# Exploring a minibinder for a phage tail assembly chaperone-like protein

The target is a phage tail assembly chaperone-like domain-containing protein from Pseudomonadota, possibly just one domain of it. Its site spans strands and loops, mixing hydrophobic and polar side chains.

Target sequence: MHIRLTNGNPEKYTVWQLRRDNPQTSFPAEISDSTLADYGVFPVTPTERPDVDPRTERLEEGTPILIDGQWTQQWWIVALTDDEIAARDEAQGDQIRAERTQRLSDTDWTQVDDAPLSNGQKAAWAAYRQALRDIPQQGGFPWDVVWPETP

Starting binder, 72 residues: QSSEEKFQKLLVKIVAILNQKNPSEAELEEMLEMLLKMAAEQATVMIQEMIRSVKYLLARKRRKRKKKKKKQ

Co-folded model of the target and the binder:
């Protein structure tokens, strides 16, 4: 990841753009930082993404800032709109339902007549499977789900 | 100190606070104060982005503090 300085202002810029903007220049396959600097192009030091609330927040990459001689990647936490939150609630609910479907499918064998289980064991598995079906009715659904334990 | 050097020192200080995993309410308030002073001297898109983000983080921190008080 790189930036280009134009009148002291950093802007996102790629090595691909450098080649496109200088079509008469023969660049090597790997362009050195010193050659890039001749064109006002500098690498950006990557940074760890901050944690965000997956329901209500997203990240934006900000303008890099020069820190100790290195252009350094910045992250800004941005609030989602109500419509974006509603879409995330729906997507999260879909994800939980898909996981529930998988756990029900993985335990279908416990409900066949010839399963190697006692009647008490079959009843315990049926209760587990009912708790799975009831997940969408939990007050914390879809973001704070309590998964039942297997017998 | 030149105006540019002063500006750069303030940016480095702000970024150091933002790179903490959980900056305090007081740190966010100090950061916002520094950013507003910088915007008064030289408003840029970068400073405006930072102000927007810090205002949101500060509001979020204050809401979480109020929730903890109500649970007690």
């Amino acid at each position: 990841m790189h930036i280009r300085l134009t009148n002291g202002n950093p802007e996102k810029y790629t090595v691909w753009q450098l080649r496109r903007d200088n079509p008469q220049t023969s660049f090597p396959a790997e362009i050195s930082d010193s050659t890039l600097a001749d064109y006002g192009v500098f690498p950006v030091t990557p940074t760890e993404r901050p944690d965000v609330d997956p329901r209500t927040e997203r990240l934006e990459e900000g303008t890099p800032i020069l820190i100790d001689g290195q252009w350094t990647q910045q992250w800004w936490i941005v609030a989602l709109t109500d419509d974006e939150i509603a879409a995330r609630d729906e997507a999260q609910g879909d994800q939980i339902r898909a996981e529930r479907t998988q756990r029900l499918s993985d335990t279908d064998w416990t409900q066949v007549d010839d399963a190697p289980l006692s009647n008490g064991q079959k009843a315990a598995w049926a209760a587990y499977r009912q708790a799975l079906r009831d997940i969408p009715q939990q007050g914390g659904f879809p973001w704070d789900v309590v998964w039942p334990e297997t017998p | 100190q030149s105006s540019e050097e002063k500006f750069q020192k303030l940016l480095v200080k702000i970024v150091a606070i933002l790179n903490q995993k959980n900056p305090s309410e007081a740190e966010l308030e100090e950061m916002l104060e520094m950013l507003l002073k910088m915007a008064a001297e030289q408003a840029t898109v970068m400073i405006q982005e930072m102000i927007r983000s810090v205002k949101y983080l500060l509001a979020r921190k204050r809401r979480k503090r109020k929730k903890k008080k109500k649970k007690q």

The binder's first helix lies against target I65, L66, I67, Q74 and W76, while its third meets target E57, T63, W76, I77 and A79. All structures and binding effects here are computed, and none was measured. Each round makes replacements in the current lead, the best binder so far.

## Round 1: L18→Y + M50→Q + R60→S

Q: Should L18→Y + M50→Q + R60→S go forward?

A: No; predicted binding is far worse. Binder L18 and M50 rest against target W76, and binder R60 forms a salt bridge with target E57. The variant cannot be placed reliably, and any of the three replacements could be responsible.

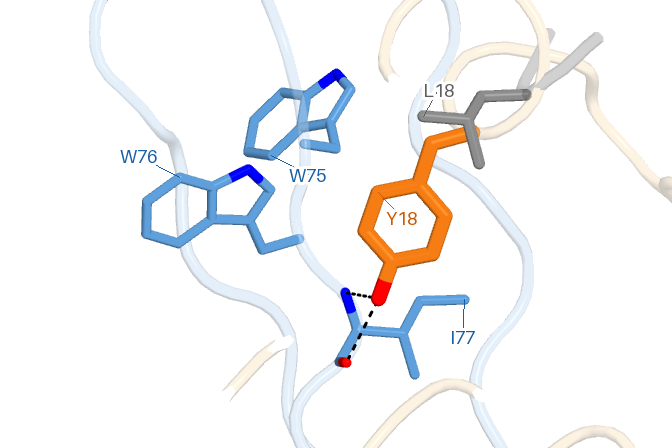
L18→Y near target W75, W76 and I77, with the old side chain gray, the new one orange and target residues blue. Dashes in these pictures mark polar contacts in a single prediction; the text follows the consensus of the predictions, so the two can differ.

## Round 2: R52→W

Q: Should I expect R52→W to leave binding intact, or change it?

A: Expect a large change for the worse. Binder R52, in helix 3, only grazes target E60 and V78. With tryptophan, no dependable complex emerges; lost charge or added bulk may be why.

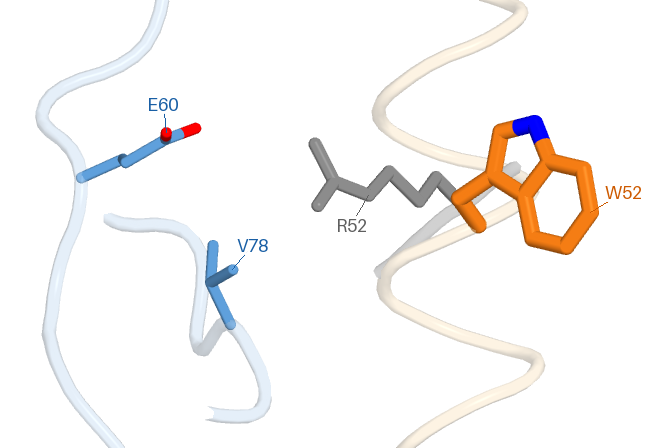
R52→W laid onto the earlier pose, near target E60 and V78.

## Round 3: V15→W + S53→W + R60→Y

Q: Is V15→W + S53→W + R60→Y better, worse or the same as the current lead?

A: Far worse, by prediction. Binder V15 nestles against target I65, I67 and Q74, and binder S53 brushes target W76 and I77. The variant's placement is uncertain. Two tryptophans may crowd the site, and tyrosine cannot keep the salt bridge to target E57.

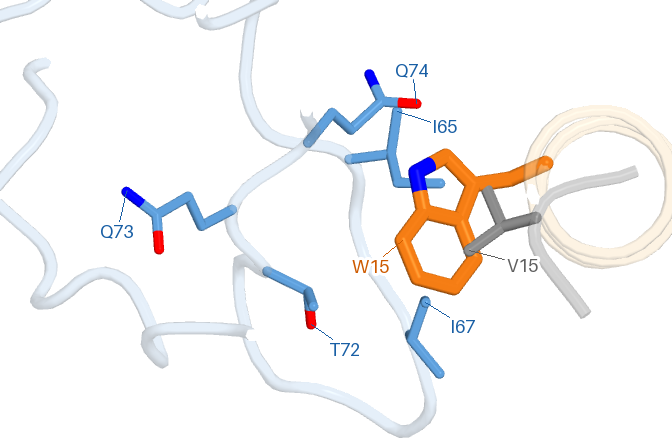
V15→W near target I65, I67 and Q74.

## Round 4: S53→M

Q: How does S53→M change binding?

A: It erodes predicted binding. Serine lightly touches target W76 and I77, and methionine leaves the binding arrangement unresolved. Despite those hydrophobic neighbours, this position may prefer a side chain that forms hydrogen bonds.

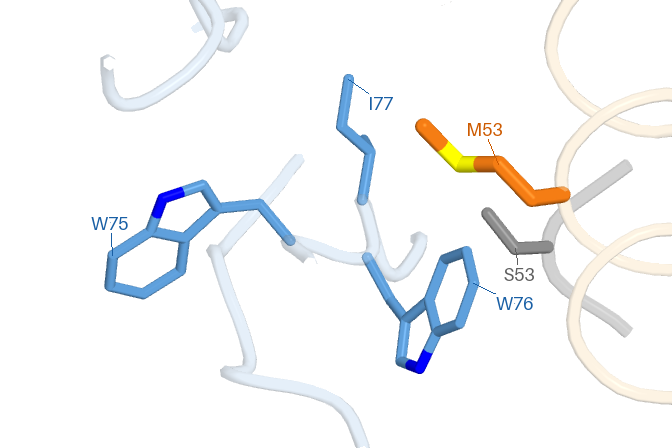
S53→M near target W75, W76 and I77.

## Round 5: L11→M + M50→K + Y56→K

Q: Should L11→M + M50→K + Y56→K be adopted?

A: No; predicted binding falls sharply. Binder L11 meets target I65, binder M50 meets target W76, and binder Y56 hydrogen-bonds to target E57 while covering I77 and A79. The new contacts are unknown, but lysine's charge probably suits those hydrophobic surfaces poorly.

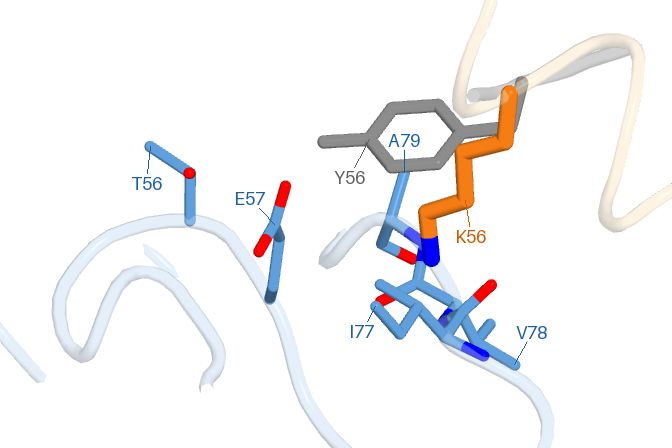
Y56→K laid onto the earlier pose, near target E57, I77 and A79.

## Round 6: I17→V

Q: Should I expect I17→V to change binding?

A: Yes, for the better in the prediction, and this becomes the current lead. Neither side chain, in helix 1, steadily touches the target. Elsewhere, binder E49 gains packing and a hydrogen bond with target W76, while binder L18 and L57 loosen from target W76 and I77, respectively. The smaller valine may let the helices settle differently.

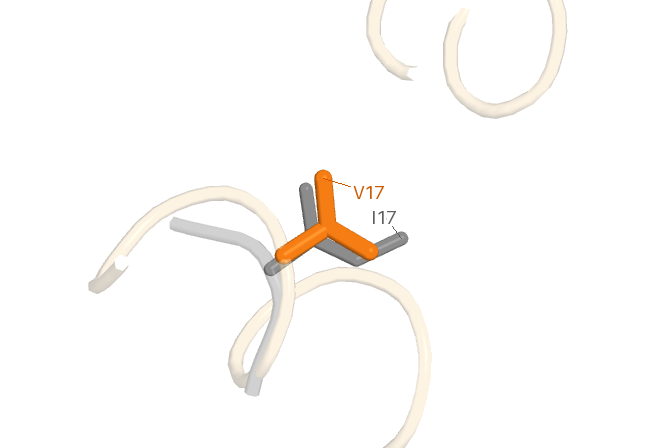
I17→V, with no target residue close enough to draw.

## Round 7: M50→Q

Q: Is M50→Q better, worse or the same as the current lead?

A: It is predicted to be far worse. Methionine, in helix 3, lies against target W76, whereas the glutamine variant has no trustworthy placement. The side chains are similar in size, suggesting that the tryptophan ring needs a nonpolar partner here.

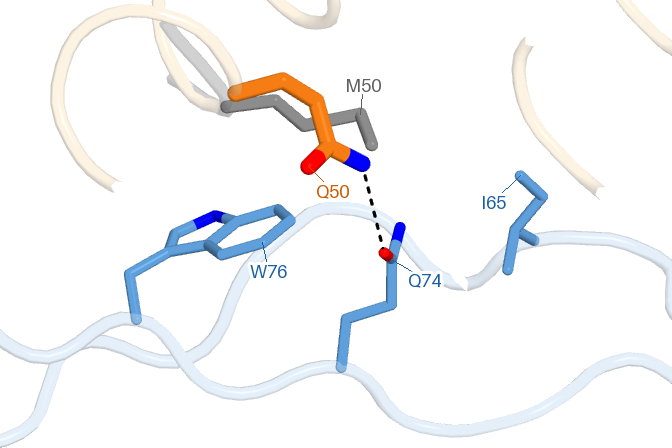
M50→Q near target I65, Q74 and W76.

## Round 8: E49→A

Q: What does E49→A do to binding?

A: It greatly weakens predicted binding. Glutamate leans on target W76 and hydrogen-bonds to it. Alanine's short side chain cannot make that bond, which may explain why the complex becomes uncertain.

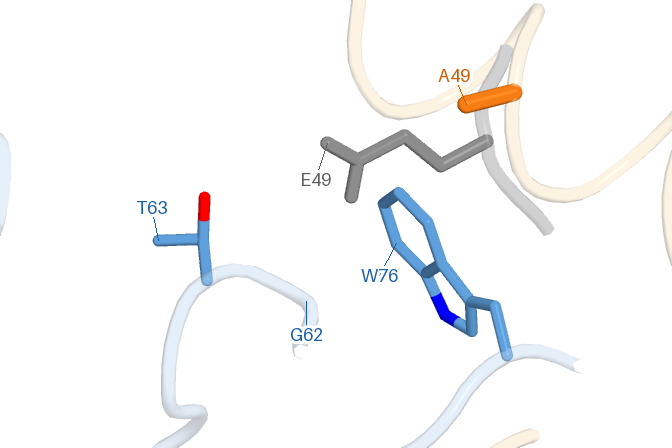
E49→A near target G62, T63 and W76.

## Round 9: E49→R + L57→F + R60→M

Q: Should E49→R + L57→F + R60→M go forward?

A: No; modelled binding is far worse. Binder E49 engages target W76, binder L57 skims target I77, and binder R60 pairs with target E57. The variant cannot be positioned with confidence. Reversing one charge and removing another are plausible causes, though neither is isolated.

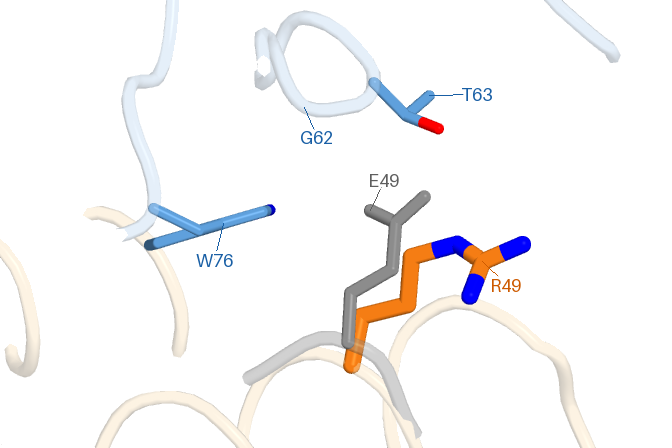
E49→R laid onto the earlier pose, near target G62, T63 and W76.

## Round 10: I14→V + V15→H + S53→Q

Q: Should I expect I14→V + V15→H + S53→Q to leave binding intact?

A: Expect it to improve; all three join the current lead. Binder V15 rests on target Q74, whereas H15 hydrogen-bonds to it and lies against target I65 and I67. Binder S53 meets target W76, whereas Q53 also reaches target I77 and hydrogen-bonds to its backbone. Binder position 14 has no steady contact either way.

Binder L18 returns to target W76, and binder E49 adds packing and hydrogen bonding with target T63, although binder R52 loses a salt bridge to target E60. Combining packing with hydrogen bonds probably helps, but no single replacement can take the credit.

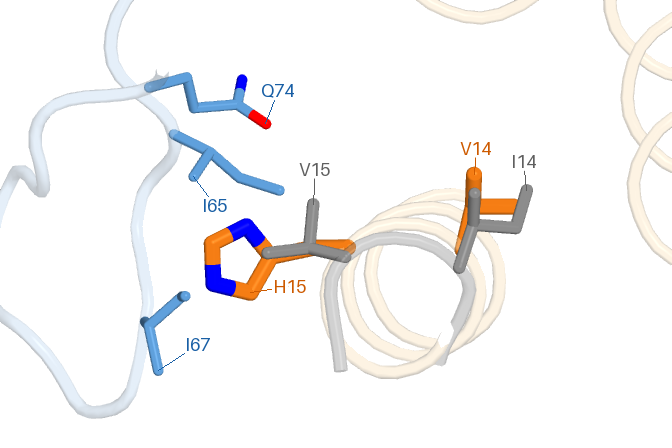
V15→H and I14→V, with target I65, I67 and Q74.

## Round 11: M50→Q + R60→K + K69→E

Q: Is M50→Q + R60→K + K69→E better, worse or the same?

A: Worse, as computed. Binder Q50 still meets target W76, binder K60 keeps the bridge to target E57, and binder position 69 has no steady contact. Binder L11 and V12 gain packing on target I65 and I67, respectively, while binder E49 loses it on target T63. Round 7 makes M50→Q the likeliest cause.

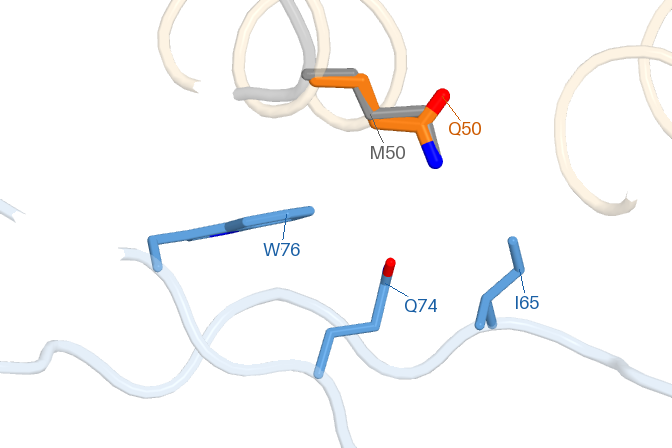
M50→Q beside target I65, Q74 and W76.

## Round 12: S2→T + M46→Q + R60→K

Q: How does S2→T + M46→Q + R60→K change binding?

A: Predicted binding stays about the same, so the current lead stands. Binder position 46 keeps target T63 but gives up I65, binder V12 gains target I67, and binder position 2 makes no lasting contact. Lysine preserves the bridge to target E57, suggesting that either positive side chain serves.

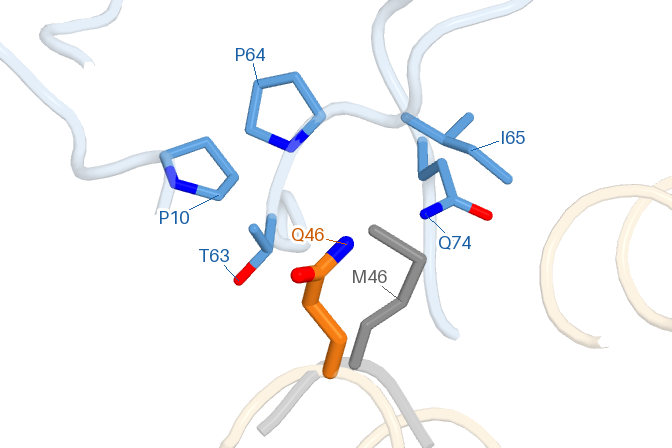
M46→Q near target T63, P64 and I65.

## Round 13: M50→Q + V54→T + K68→A

Q: Should M50→Q + V54→T + K68→A be adopted?

A: No; predicted binding drops steeply, and no reliable complex emerges. Binder V54 and K68 have no steady target contacts, so suspicion falls on losing methionine beside target W76, though indirect effects remain possible.

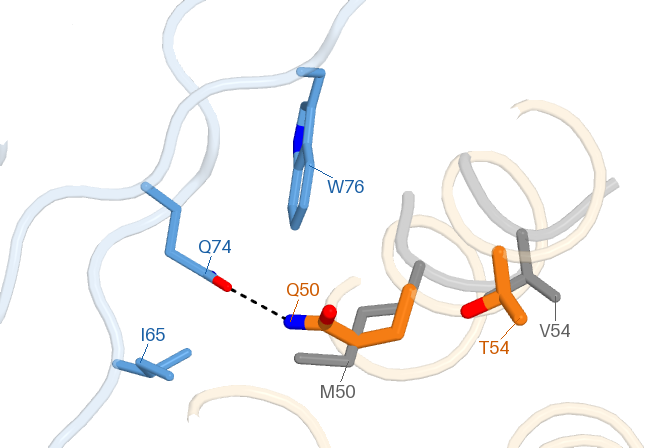
M50→Q and V54→T, with target I65, Q74 and W76.

## Round 14: V12→A + M50→Q + R60→K

Q: Should I expect V12→A + M50→Q + R60→K to change binding?

A: Yes, expect it to be far worse. Binder Q50 keeps target W76 and adds a hydrogen bond to target Q74, and the bridge to target E57 survives. However, binder V12 brushes target I65, L66 and I67, while A12 brushes only I67, and binder E49 loses packing on target T63. These small shifts do not fully explain so large a drop.

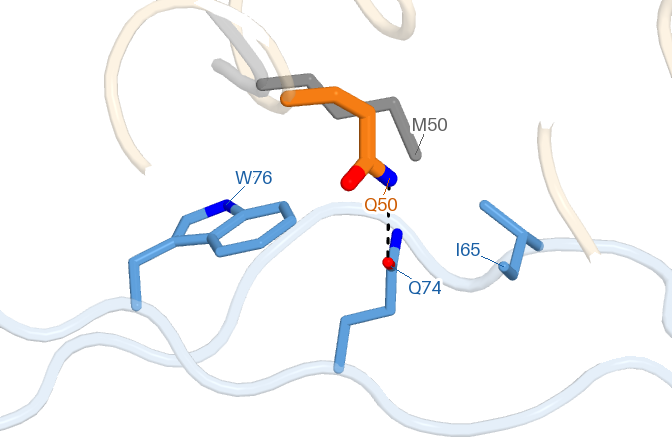
M50→Q with target I65, Q74 and W76.

## Round 15: M46→Q

Q: Is M46→Q better, worse or the same as the current lead?

A: About the same by prediction, and it is not kept. Like methionine, glutamine rests on target T63, but it trades packing on target I65 for a hydrogen bond to the backbone of target P64. Binder V12 also gains target I67, so gains and losses may balance.

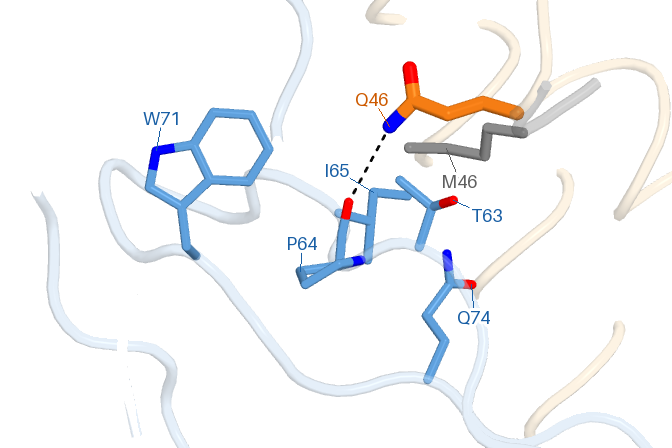
M46→Q beside target T63, P64 and I65.

## Round 16: Q8→E

Q: How does Q8→E change binding?

A: It leaves predicted binding roughly as is, and the current lead stays. Glutamine hydrogen-bonds to the backbone of target L66, while glutamate merely grazes that residue. The bond appears dispensable.

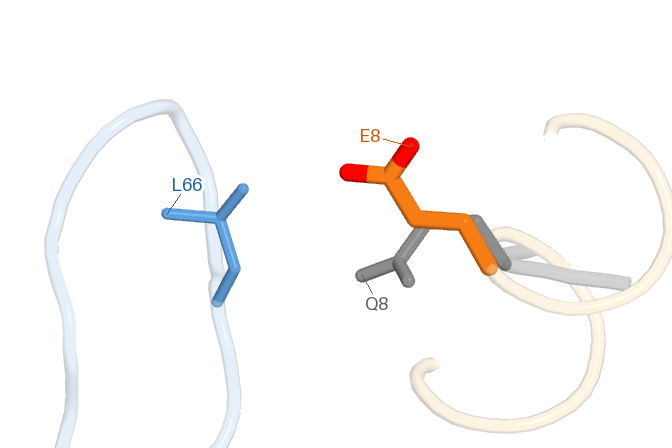
Q8→E near target L66.

## What this target wants from a binder

The best design comes from round 10 and carries I14→V + V15→H + I17→V + S53→Q. It is predicted to bind far better than the start, with a confidently modelled interface.

Final sequence: QSSEEKFQKLLVKVHAVLNQKNPSEAELEEMLEMLLKMAAEQATVMIQEMIRQVKYLLARKRRKRKKKKKKQ

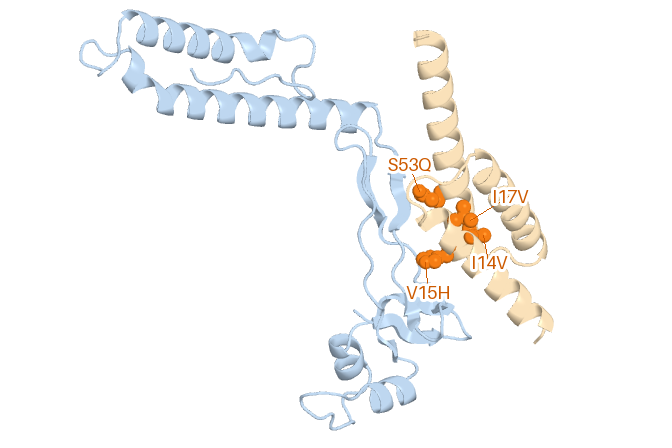
The final complex, with the target pale blue, the binder pale orange and side chains that differ from the start as orange spheres.

The predictions favor surrounding target W76 with binder L18, E49, M50 and Q53. Single replacements most clearly support nonpolar methionine at 50 and hydrogen-bonding glutamate at 49, along with the smaller valine at 17, outside the interface. Binder H15 and Q53 combine packing with hydrogen bonds and are favored as a set with V14.

Near target E57, the favored design keeps aromatic binder Y56 and a positive charge at binder position 60, though neither is tested alone. Binder positions 8 and 46 tolerate glutamate and glutamine, respectively.

In the binder, the predictions argue against glutamine at 50, alanine at 49, tryptophan at 52 and methionine at 53. Combinations that put tryptophans at 15 and 53, put lysines at 50 and 56, or remove the charge at 60 are also disfavored.